The target was a peptidase from an unclassified member of the Caudoviricetes.

Target sequence: MKIPKYKGNPQLVALWQNKLMRMIEEKELRFDIDINMVGGKITWCPFEPEFRPIVVISDDYLNTEFLNGVMAVLHEIGHYIDVNRYNYNPNIIFGEMGNLHFEISAWEHAFKLARKIGFNEFNTLRDDALFCLRTYYDQMSLWSKLDRNYGFKGEHPSWEEATERINQAHKQAVKAYKSALLRV

Starting minibinder sequence: MTKVEKAVEKFVNTIYKYEHVGPEKMLEFLESFLKELEEILEETEDEEEKELTKEVIEDVKEMIERTKKEIR

Predicted structure:
């Protein structure tokens, strides 16, 4: 299943984009659109603490017919939260294959950040998170055939554990959203 | 480094560079990777490398089928 066109109001996508830009500003992050990029990334310098991290995203972010750009930025800000918490661990900064825990954690943060900006397409976010995470498990399998010690040397969360963590983040976000609607 | 190892490294670096490779673009990368692997299998004389390449080909075919299901 491909990421479908957003069937709601494109002005909501623009609103979410604006709230993300304000969040990026408040966290003192830089932001750039790269027309040659597919997807997104966050860049951090572990050897220069005053380096302002930069979120770089493809020009797909500008297309308000789709949610993938908003969801990509949510994920990259999620990485920033972990990098900031764990202070200059380079494996976190680049989404290194050997640390699937932090990829899952970035998506868990993305669900919480989605709530903060009023993003409510939680099923699409769950599907995107699981698709992206599966590609890391596939890459680890390929590397494992070629180099026994490549990447992660200890235990990774299993695919089943990753799925359960994302399902719990999704459940919590949906529950919180429904509770907020009732409090009016 | 063997031809199959170079091909895997190239593929992984291509997709690892970007977090949100959608299923349509991923399929494109996977099909290109499969074609390269099939060429390596035909050219490689070493029996151990042939067997490794066959194993990688089977994994990539599974990834392709799974990715196609994500598109429909």
């Amino acid at each position: 299943m491909k990421i479908p066109k957003y069937k709601g109001n494109p002005q909501l996508v623009a609103l979410w984009q604006n709230k993300l830009m304000r969040m990026i500003e408040e966290k003192e992050l830089r932001f750039d659109i790269d027309i040659n990029m597919v997807g997104g990334k966050i860049t951090w310098c572990p050897f220069e603490p005053e380096f302002r991290p930069i979120v770089v995203i493809s020009d797909d972010y500008l297309n308000t017919e789709f949610l993938n750009g908003v969801m990509a930025v949510l994920h990259e800000i999620g990485h920033y939260i972990d990098v900031n918490r764990y202070n200059y661990n380079p494996n976190i900064i680049f989404g290194e294959m050997g640390n699937l825990h932090f990829e899952i954690s970035a998506w868990e943060h993305a669900f919480k950040l989605a709530r903060k900006i009023g993003f409510n397409e939680f099923n699409t976010l769950r599907d995107d998170a699981l698709f992206c995470l599966r590609t890391y498990y596939d890459q680890m399998s390929l590397w494992s055939k070629l180099d026994r010690n490549y990447g992660f040397k200890g235990e990774h969360p299993s695919w089943e554990e990753a799925t359960e963590r994302i399902n719990q983040a999704h459940k919590q976000a949906v529950k919180a959203y429904k509770s907020a609607l009732l409090r009016v | 480094m063997t031809k199959v190892e170079k091909a895997v490294e190239k593929f992984v670096n291509t997709i690892y560079k970007y977090e949100h490779v959608g299923p349509e673009k991923m399929l494109e990368f996977l099909e290109s990777f499969l074609k390269e692997l099939e060429e390596i299998l035909e050219e490689t004389e070493d029996e151990e490398e042939k067997e490794l390449t066959k194993e990688v080909i089977e994994d990539v075919k599974e990834m392709i089928e799974r990715t196609k299901k994500e598109i429909r």

All structures and changes in binding described here were predicted computationally, not measured.

## Round 1: I15A and M26Y

Ile15, in the binder's first helix, lay against target Gln139, while Met26, in the second, rested on target Phe131 and Thr135. The variant came out ahead of the starting design in the prediction and became the incumbent, the design on which further replacements were made.

Both new residues kept those contacts, and Tyr26 added a hydrogen bond to target Asp138. A ring that preserved the packing while offering a hydroxyl to a carboxylate was a plausible advantage, although Ala15 may have contributed.

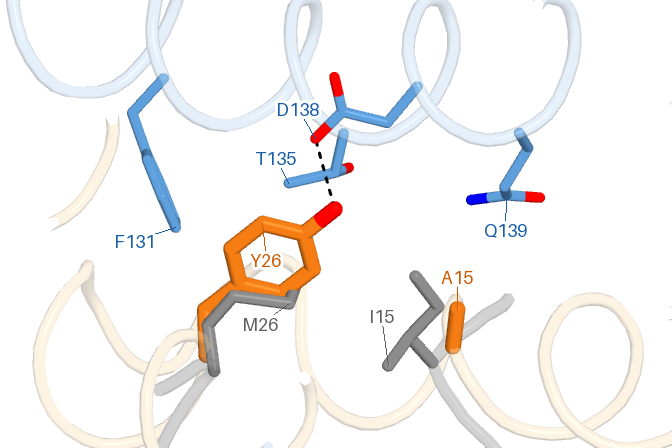
M26Y and I15A near target Phe131, Thr135, Asp138 and Gln139, with old side chains gray, new ones orange and target residues blue. The close-ups each come from a single predicted structure, whose polar contacts are dashed; the text follows the consensus of the predictions, so the two can differ.

## Round 2: E9Q and R66G

Binder Glu9, in the first helix, touched target Trp143. Arg66, in the third, formed a salt bridge with target Asp138 but also lay against the like-charged Arg134. The prediction was about level, and the incumbent stayed.

Gln9 still touched the tryptophan, whereas Gly66 made no lasting contact. Relief from repulsion may have offset the lost salt bridge.

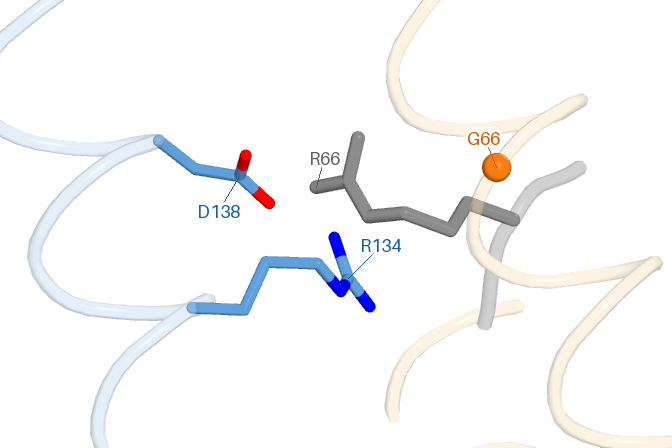
R66G beside target Arg134 and Asp138.

## Round 3: E24A and M63L

In the binder's second helix, Glu24 met target Lys2; in the third, Met63 spanned target Asp138 and Leu142. This pair gave a poorer predicted binder than the incumbent and was dropped.

Ala24 hardly reached the lysine, and Leu63 retained only the aspartate. Branched leucine perhaps lacked methionine's reach toward the target's Leu142, but either shortening could have been responsible.

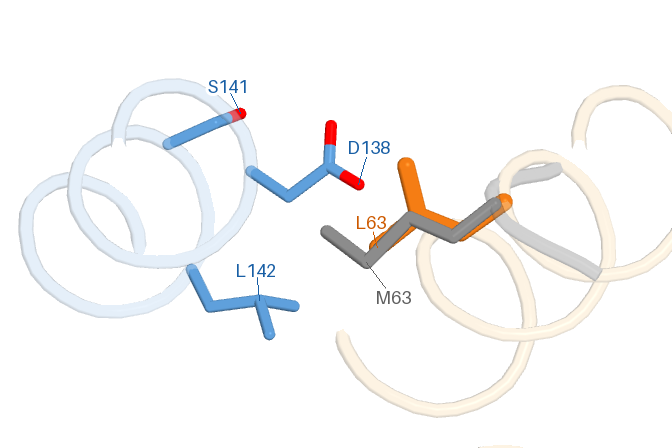
M63L with target Asp138, Ser141 and Leu142.

## Round 4: F11W and Y26F

The binder's Phe11, in the first helix, sat against target Leu142, and its Tyr26 contacted target Phe131, Thr135 and Asp138. The variant fell far behind in the prediction and was discarded.

Phe26 kept the ring contacts but had no hydroxyl for the aspartate. Trp11 touched target Gln139 as well as Leu142, while binder Ala15 lost touch with that glutamine. The missing hydrogen bond, crowding by the larger indole, or both could explain the decline.

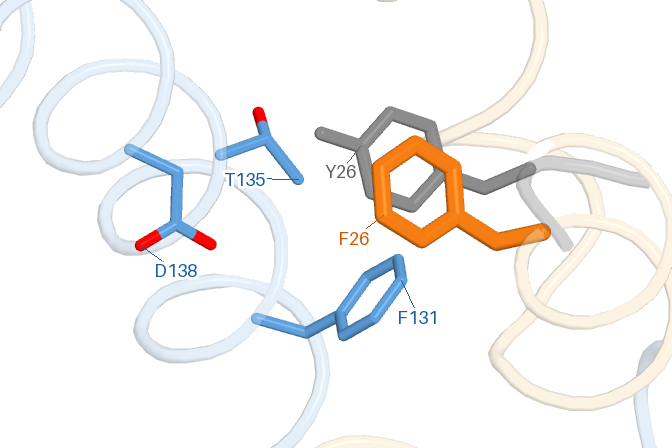
Y26F among target Phe131, Thr135 and Asp138.

## Round 5: Y16Q and Y18N

In the incumbent, Tyr16 of the first helix had no stable partner, and Tyr18 of the following loop only grazed target Val38. Replacing both produced a better predicted binder, which became the new incumbent.

Gln16 hydrogen-bonded to target Gln139, which binder Ala15 no longer touched, and Asn18 settled against the valine. The smaller amides seemed to fit this surface better than two underused rings, though their separate shares were unknown.

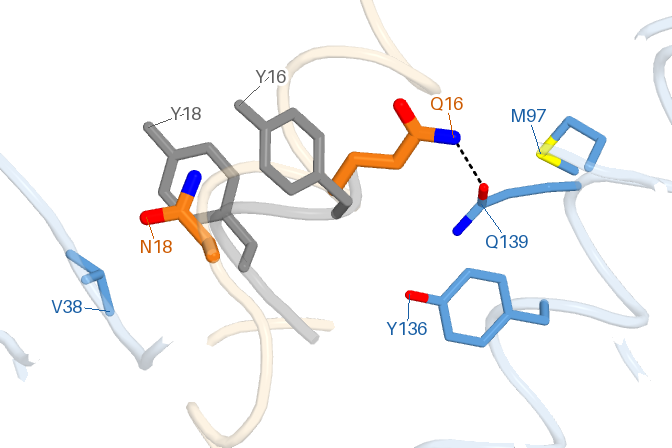
Y16Q and Y18N with target Val38, Met97, Tyr136 and Gln139.

## Round 6: F11M and V56I

Binder Phe11 leaned on target Leu142, while Val56, in the third helix, just brushed target Leu142 and Lys145. The prediction put the variant behind the incumbent, which was retained.

Ile56 made firmer contact with the lysine, but Met11 scarcely met the leucine. The added methyl group probably could not make up for the lost hydrophobic packing of the phenyl ring.

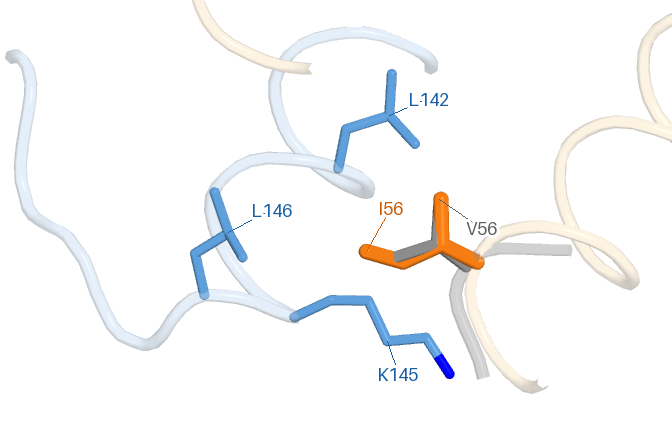
V56I near target Leu142, Lys145 and Leu146.

## Round 7: V12T and E19K

Val12, in the binder's first helix, touched target Gln139 and Trp143. Glu19, in the loop, hydrogen-bonded to target Tyr136 but sat near another acid, target Glu76. The variant came out ahead in the prediction, and both replacements were carried forward.

Lys19 kept the bond to the tyrosine and formed a salt bridge with target Glu103. Thr12, similar in shape to valine, stayed against the glutamine and hydrogen-bonded to the tryptophan. Binder Glu9 also gained a hydrogen bond to target Tyr150. Turning repulsion into attraction at an acidic patch was a likely benefit, although the charge reversal was never tested alone.

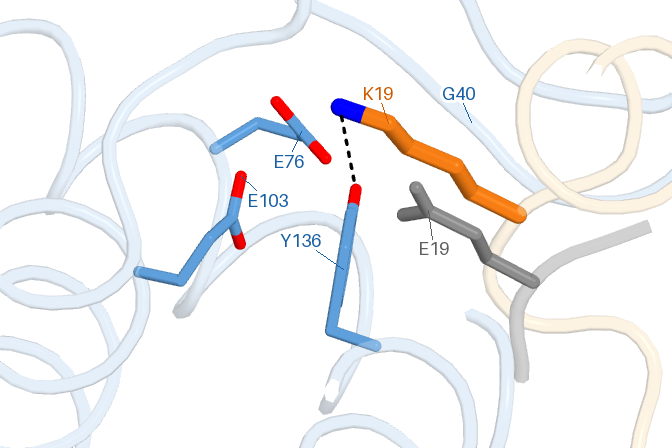
E19K with target Gly40, Glu76, Glu103 and Tyr136.

## Round 8: T12F and Q16Y

Binder Thr12 lay on target Gln139 and hydrogen-bonded to Trp143, while binder Gln16 bonded to the same glutamine. With aromatic rings at both positions, the design was a far poorer predicted binder and was set aside.

Phe12 reached target Gln139, Tyr150 and Phe152, and Tyr16 met target Tyr136, but both hydrogen bonds disappeared. Extra bulk was apparently no substitute for matched polar groups here.

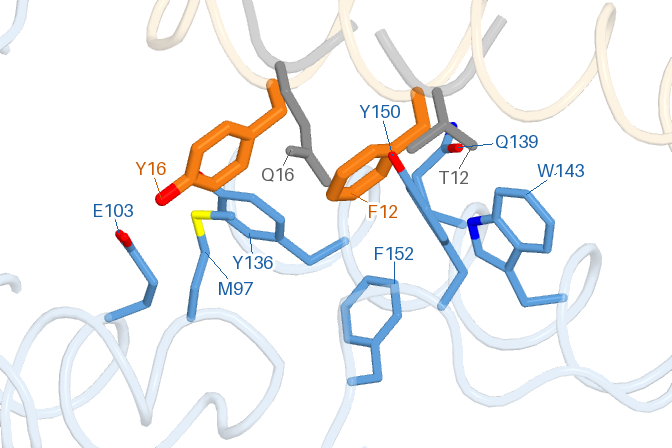
T12F and Q16Y with target residues including Tyr136, Gln139, Trp143, Tyr150 and Phe152.

## Round 9: P23L and R66M

Pro23, early in the binder's second helix, rested on target Phe131; binder Arg66 touched target Arg134 and paired with Asp138. This variant came out behind in the prediction, leaving the incumbent in place.

Leu23 and Met66 still met the phenylalanine and arginine respectively, but the salt bridge to the aspartate went, as did that between binder Lys19 and target Glu103. Since removing Arg66 had been tolerated earlier, the loss of a rigid proline may have unsettled the nearby loop.

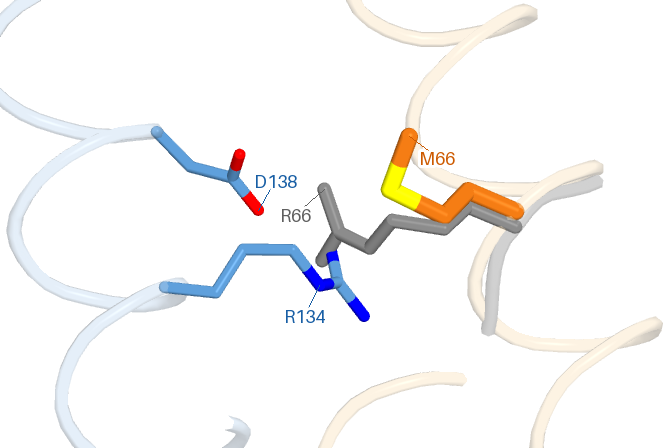
R66M next to target Arg134 and Asp138.

## Round 10: M1F and N18S

The binder's own Met1 had no consistent contact, and its Asn18 by now only skimmed target Val38. Predicted binding was essentially unchanged, and neither replacement was kept.

Phe1 lay against target Trp143 and Arg148, and Ser18 against the valine. Contacts made by a chain end may have been worth little because ordering a flexible terminus carries a cost.

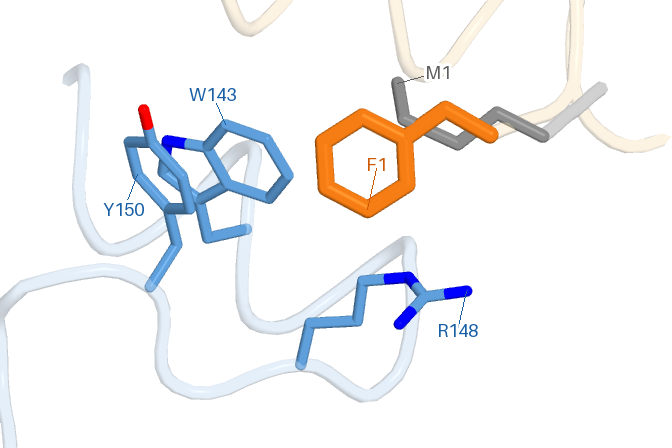
M1F near target Trp143, Arg148 and Tyr150.

## Round 11: K3E and E9L

In the binder's first helix, Lys3 had no regular target partner, whereas Glu9 touched target Trp143 and hydrogen-bonded to Tyr150. The variant drew roughly level in the prediction and was not adopted.

Glu3 likewise found no partner, and Leu9 kept only the tryptophan, with which binder Thr12 exchanged its hydrogen bond for simple packing. Neither lost hydrogen bond therefore appeared indispensable.

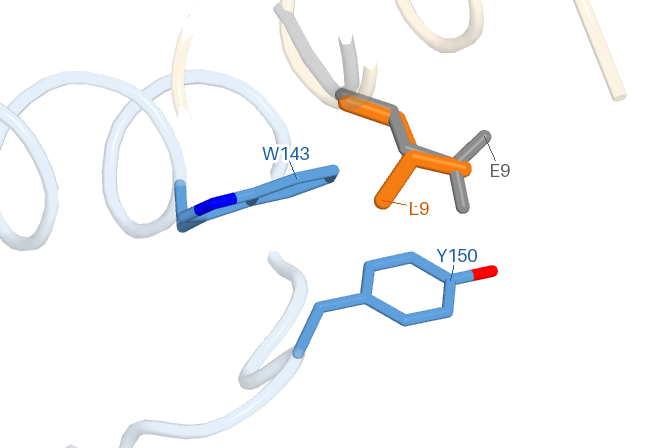
E9L beside target Trp143 and Tyr150.

## Round 12: V21I and D59W

Val21, in the binder's loop, touched target Val38, and Asp59, in its third helix, formed a salt bridge with target Lys145. The result was a much poorer predicted binder, so the incumbent stood.

Ile21 kept its contact. Trp59 gave up the salt bridge, spread over target Asp138, Leu142 and Lys145, and hydrogen-bonded to Ser141. Meanwhile binder Tyr26 lost its bond to target Asp138, suggesting that the large ring had disturbed an existing fit.

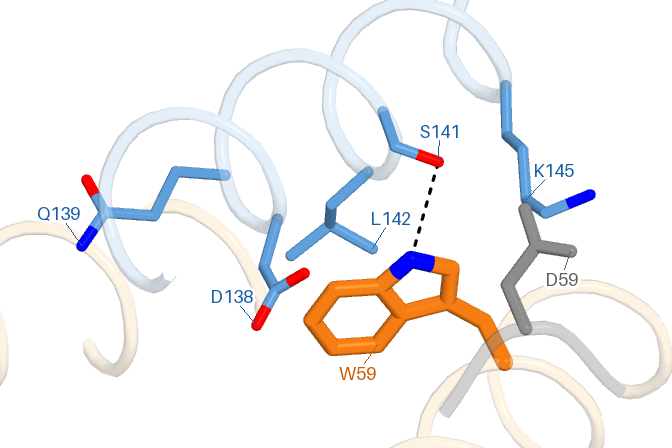
D59W among target Asp138, Gln139, Ser141, Leu142 and Lys145.

## Round 13: K25I and D59L

Lys25, in the binder's second helix, made no persistent contact, while its Asp59 paired with target Lys145. The prediction scarcely separated this variant from the incumbent, which remained.

Ile25 touched the target's Met1, and Leu59 lay on target Leu142 and Lys145. Modest hydrophobic packing may have compensated for the salt bridge, since lysine offers a hydrocarbon stem as well as a charge.

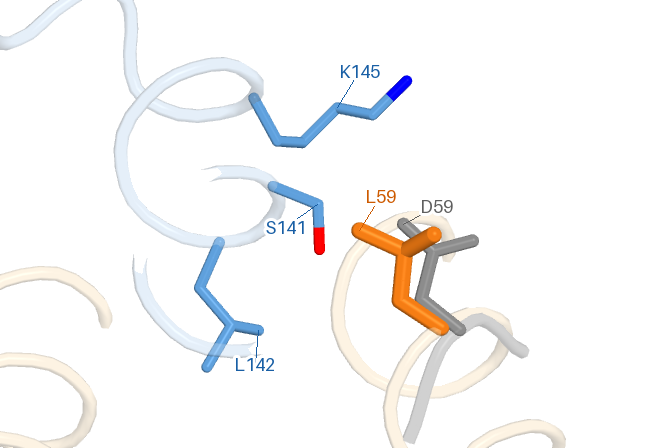
D59L with target Ser141, Leu142 and Lys145.

## Round 14: E24Q and E55L

Binder Glu24 lay against the target's Met1 and hydrogen-bonded to its backbone. Glu55, in the binder's third helix, formed another salt bridge with target Lys145. The variant was a comparable predicted binder and was not carried forward.

Gln24 shifted to target Lys2, and Leu55 made only glancing contact with target Lys145. A new hydrogen bond between binder Asp59 and target Ser141 perhaps balanced the losses.

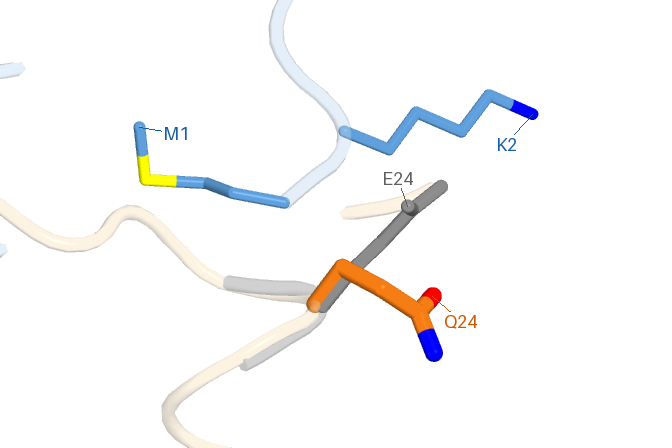
E24Q beside the target's Met1 and Lys2.

## Round 15: F11N and D59H

Binder Phe11 supplied hydrophobic contact with target Leu142, and binder Asp59 a countercharge for target Lys145. These replacements came out far behind in the prediction and were rejected.

Asn11 left the leucine and hydrogen-bonded to target Gln139, which lost its bond to binder Gln16. His59 bonded to target Ser141 and touched Leu142 and Lys145, without a salt bridge. Removing the phenyl ring was a likely cost, and a ring at position 59 may again have fitted badly.

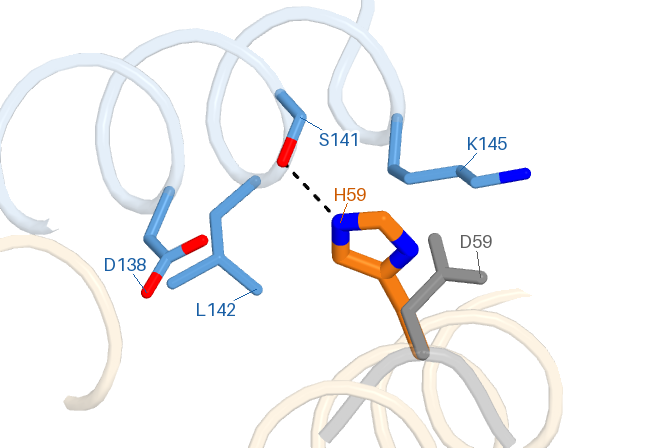
D59H near target Asp138, Ser141, Leu142 and Lys145.

## Round 16: E24N and R66Y

The binder's Glu24 held the backbone of target Met1, and its Arg66 paired with target Asp138 alongside Arg134. The variant was a far poorer predicted binder than the incumbent and went no further.

Asn24 still touched target Met1 but bonded to the backbone of Lys2. Tyr66 lay on the arginine, with no salt bridge. These changes did not explain so large a decline, since glycine had forfeited the same bridge without evident cost.

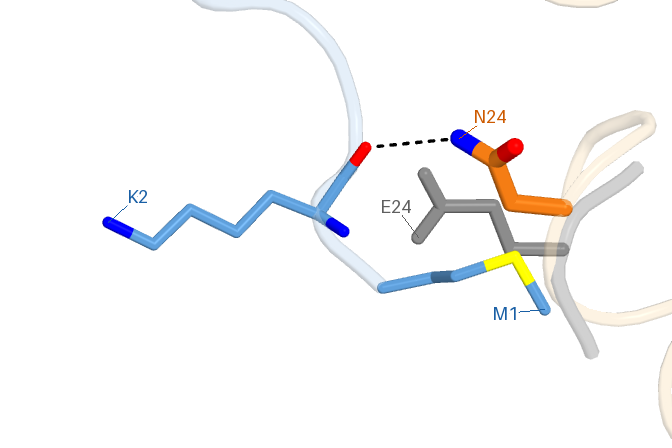
E24N with the target's Met1 and Lys2.

## Round 17: T12W and H20W

Binder Thr12 contacted target Gln139 and Trp143. His20, in the binder's loop, nestled among target Gly39, Gly40, Ala72, His75 and Trp107 and hydrogen-bonded to Glu76. The prediction placed the variant far behind, and the incumbent was kept.

Trp20 added target Val38 and Cys132 but lost Gly40 and the bond to Glu76. Trp12 extended to target Tyr136, and binder Gln16 switched its hydrogen bond from target Gln139 to that tyrosine. Either indole may have been too large for a site suited to a smaller polar group.

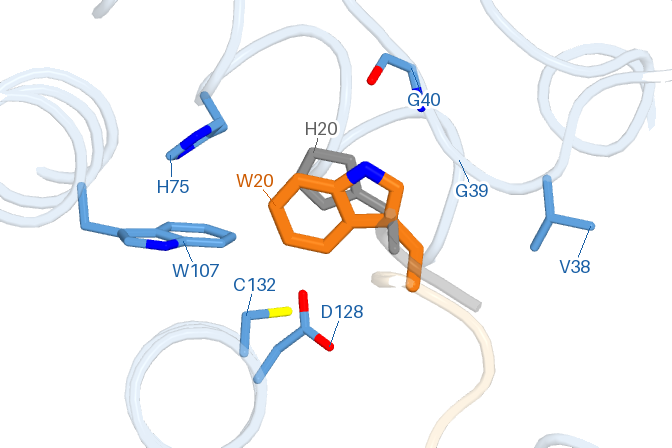
H20W among target Val38, Gly39, Gly40, His75, Trp107, Asp128 and Cys132.

## What the predictions favored

The best design was the incumbent from round 7, carrying V12T, I15A, Y16Q, Y18N, E19K and M26Y. It was a far better predicted binder than the starting design, and its interface was modelled with confidence.

Final sequence: MTKVEKAVEKFTNTAQKNKHVGPEKYLEFLESFLKELEEILEETEDEEEKELTKEVIEDVKEMIERTKKEIR

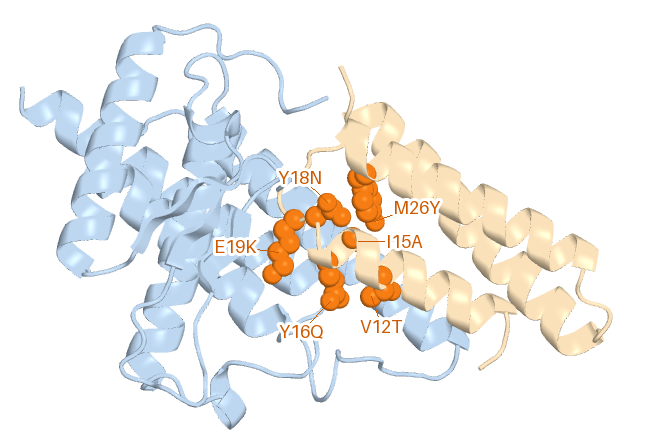
The whole final complex, with the target pale blue, the binder pale orange and side chains that differ from the start as orange spheres.

Because replacements came in pairs, preferences at single positions remained inferences. Along the target helix running from Phe131 to Leu146, the predictions favored hydrophobic packing bordered by hydrogen bonds. Binder Phe11 and Met63 lay on target Leu142, binder Pro23 and Tyr26 lay on target Phe131, and the tyrosine hydroxyl reached target Asp138. Compact polar residues, binder Thr12 and Gln16, suited the surface around target Gln139 and Trp143. In the binder's loop, the predictions favored a positive charge at 19, facing target Glu103, and histidine at 20, in the pocket beside target Glu76.

Binder positions 1, 3, 9, 18, 25 and 55 accepted the later replacements tried there, as 24 accepted glutamine, 59 leucine and 66 glycine. The predictions argued against variants that replaced Phe11, removed the hydroxyl of Tyr26, enlarged His20, or put aromatic rings at 12, 59 or 66, even when the new side chain touched more of the target.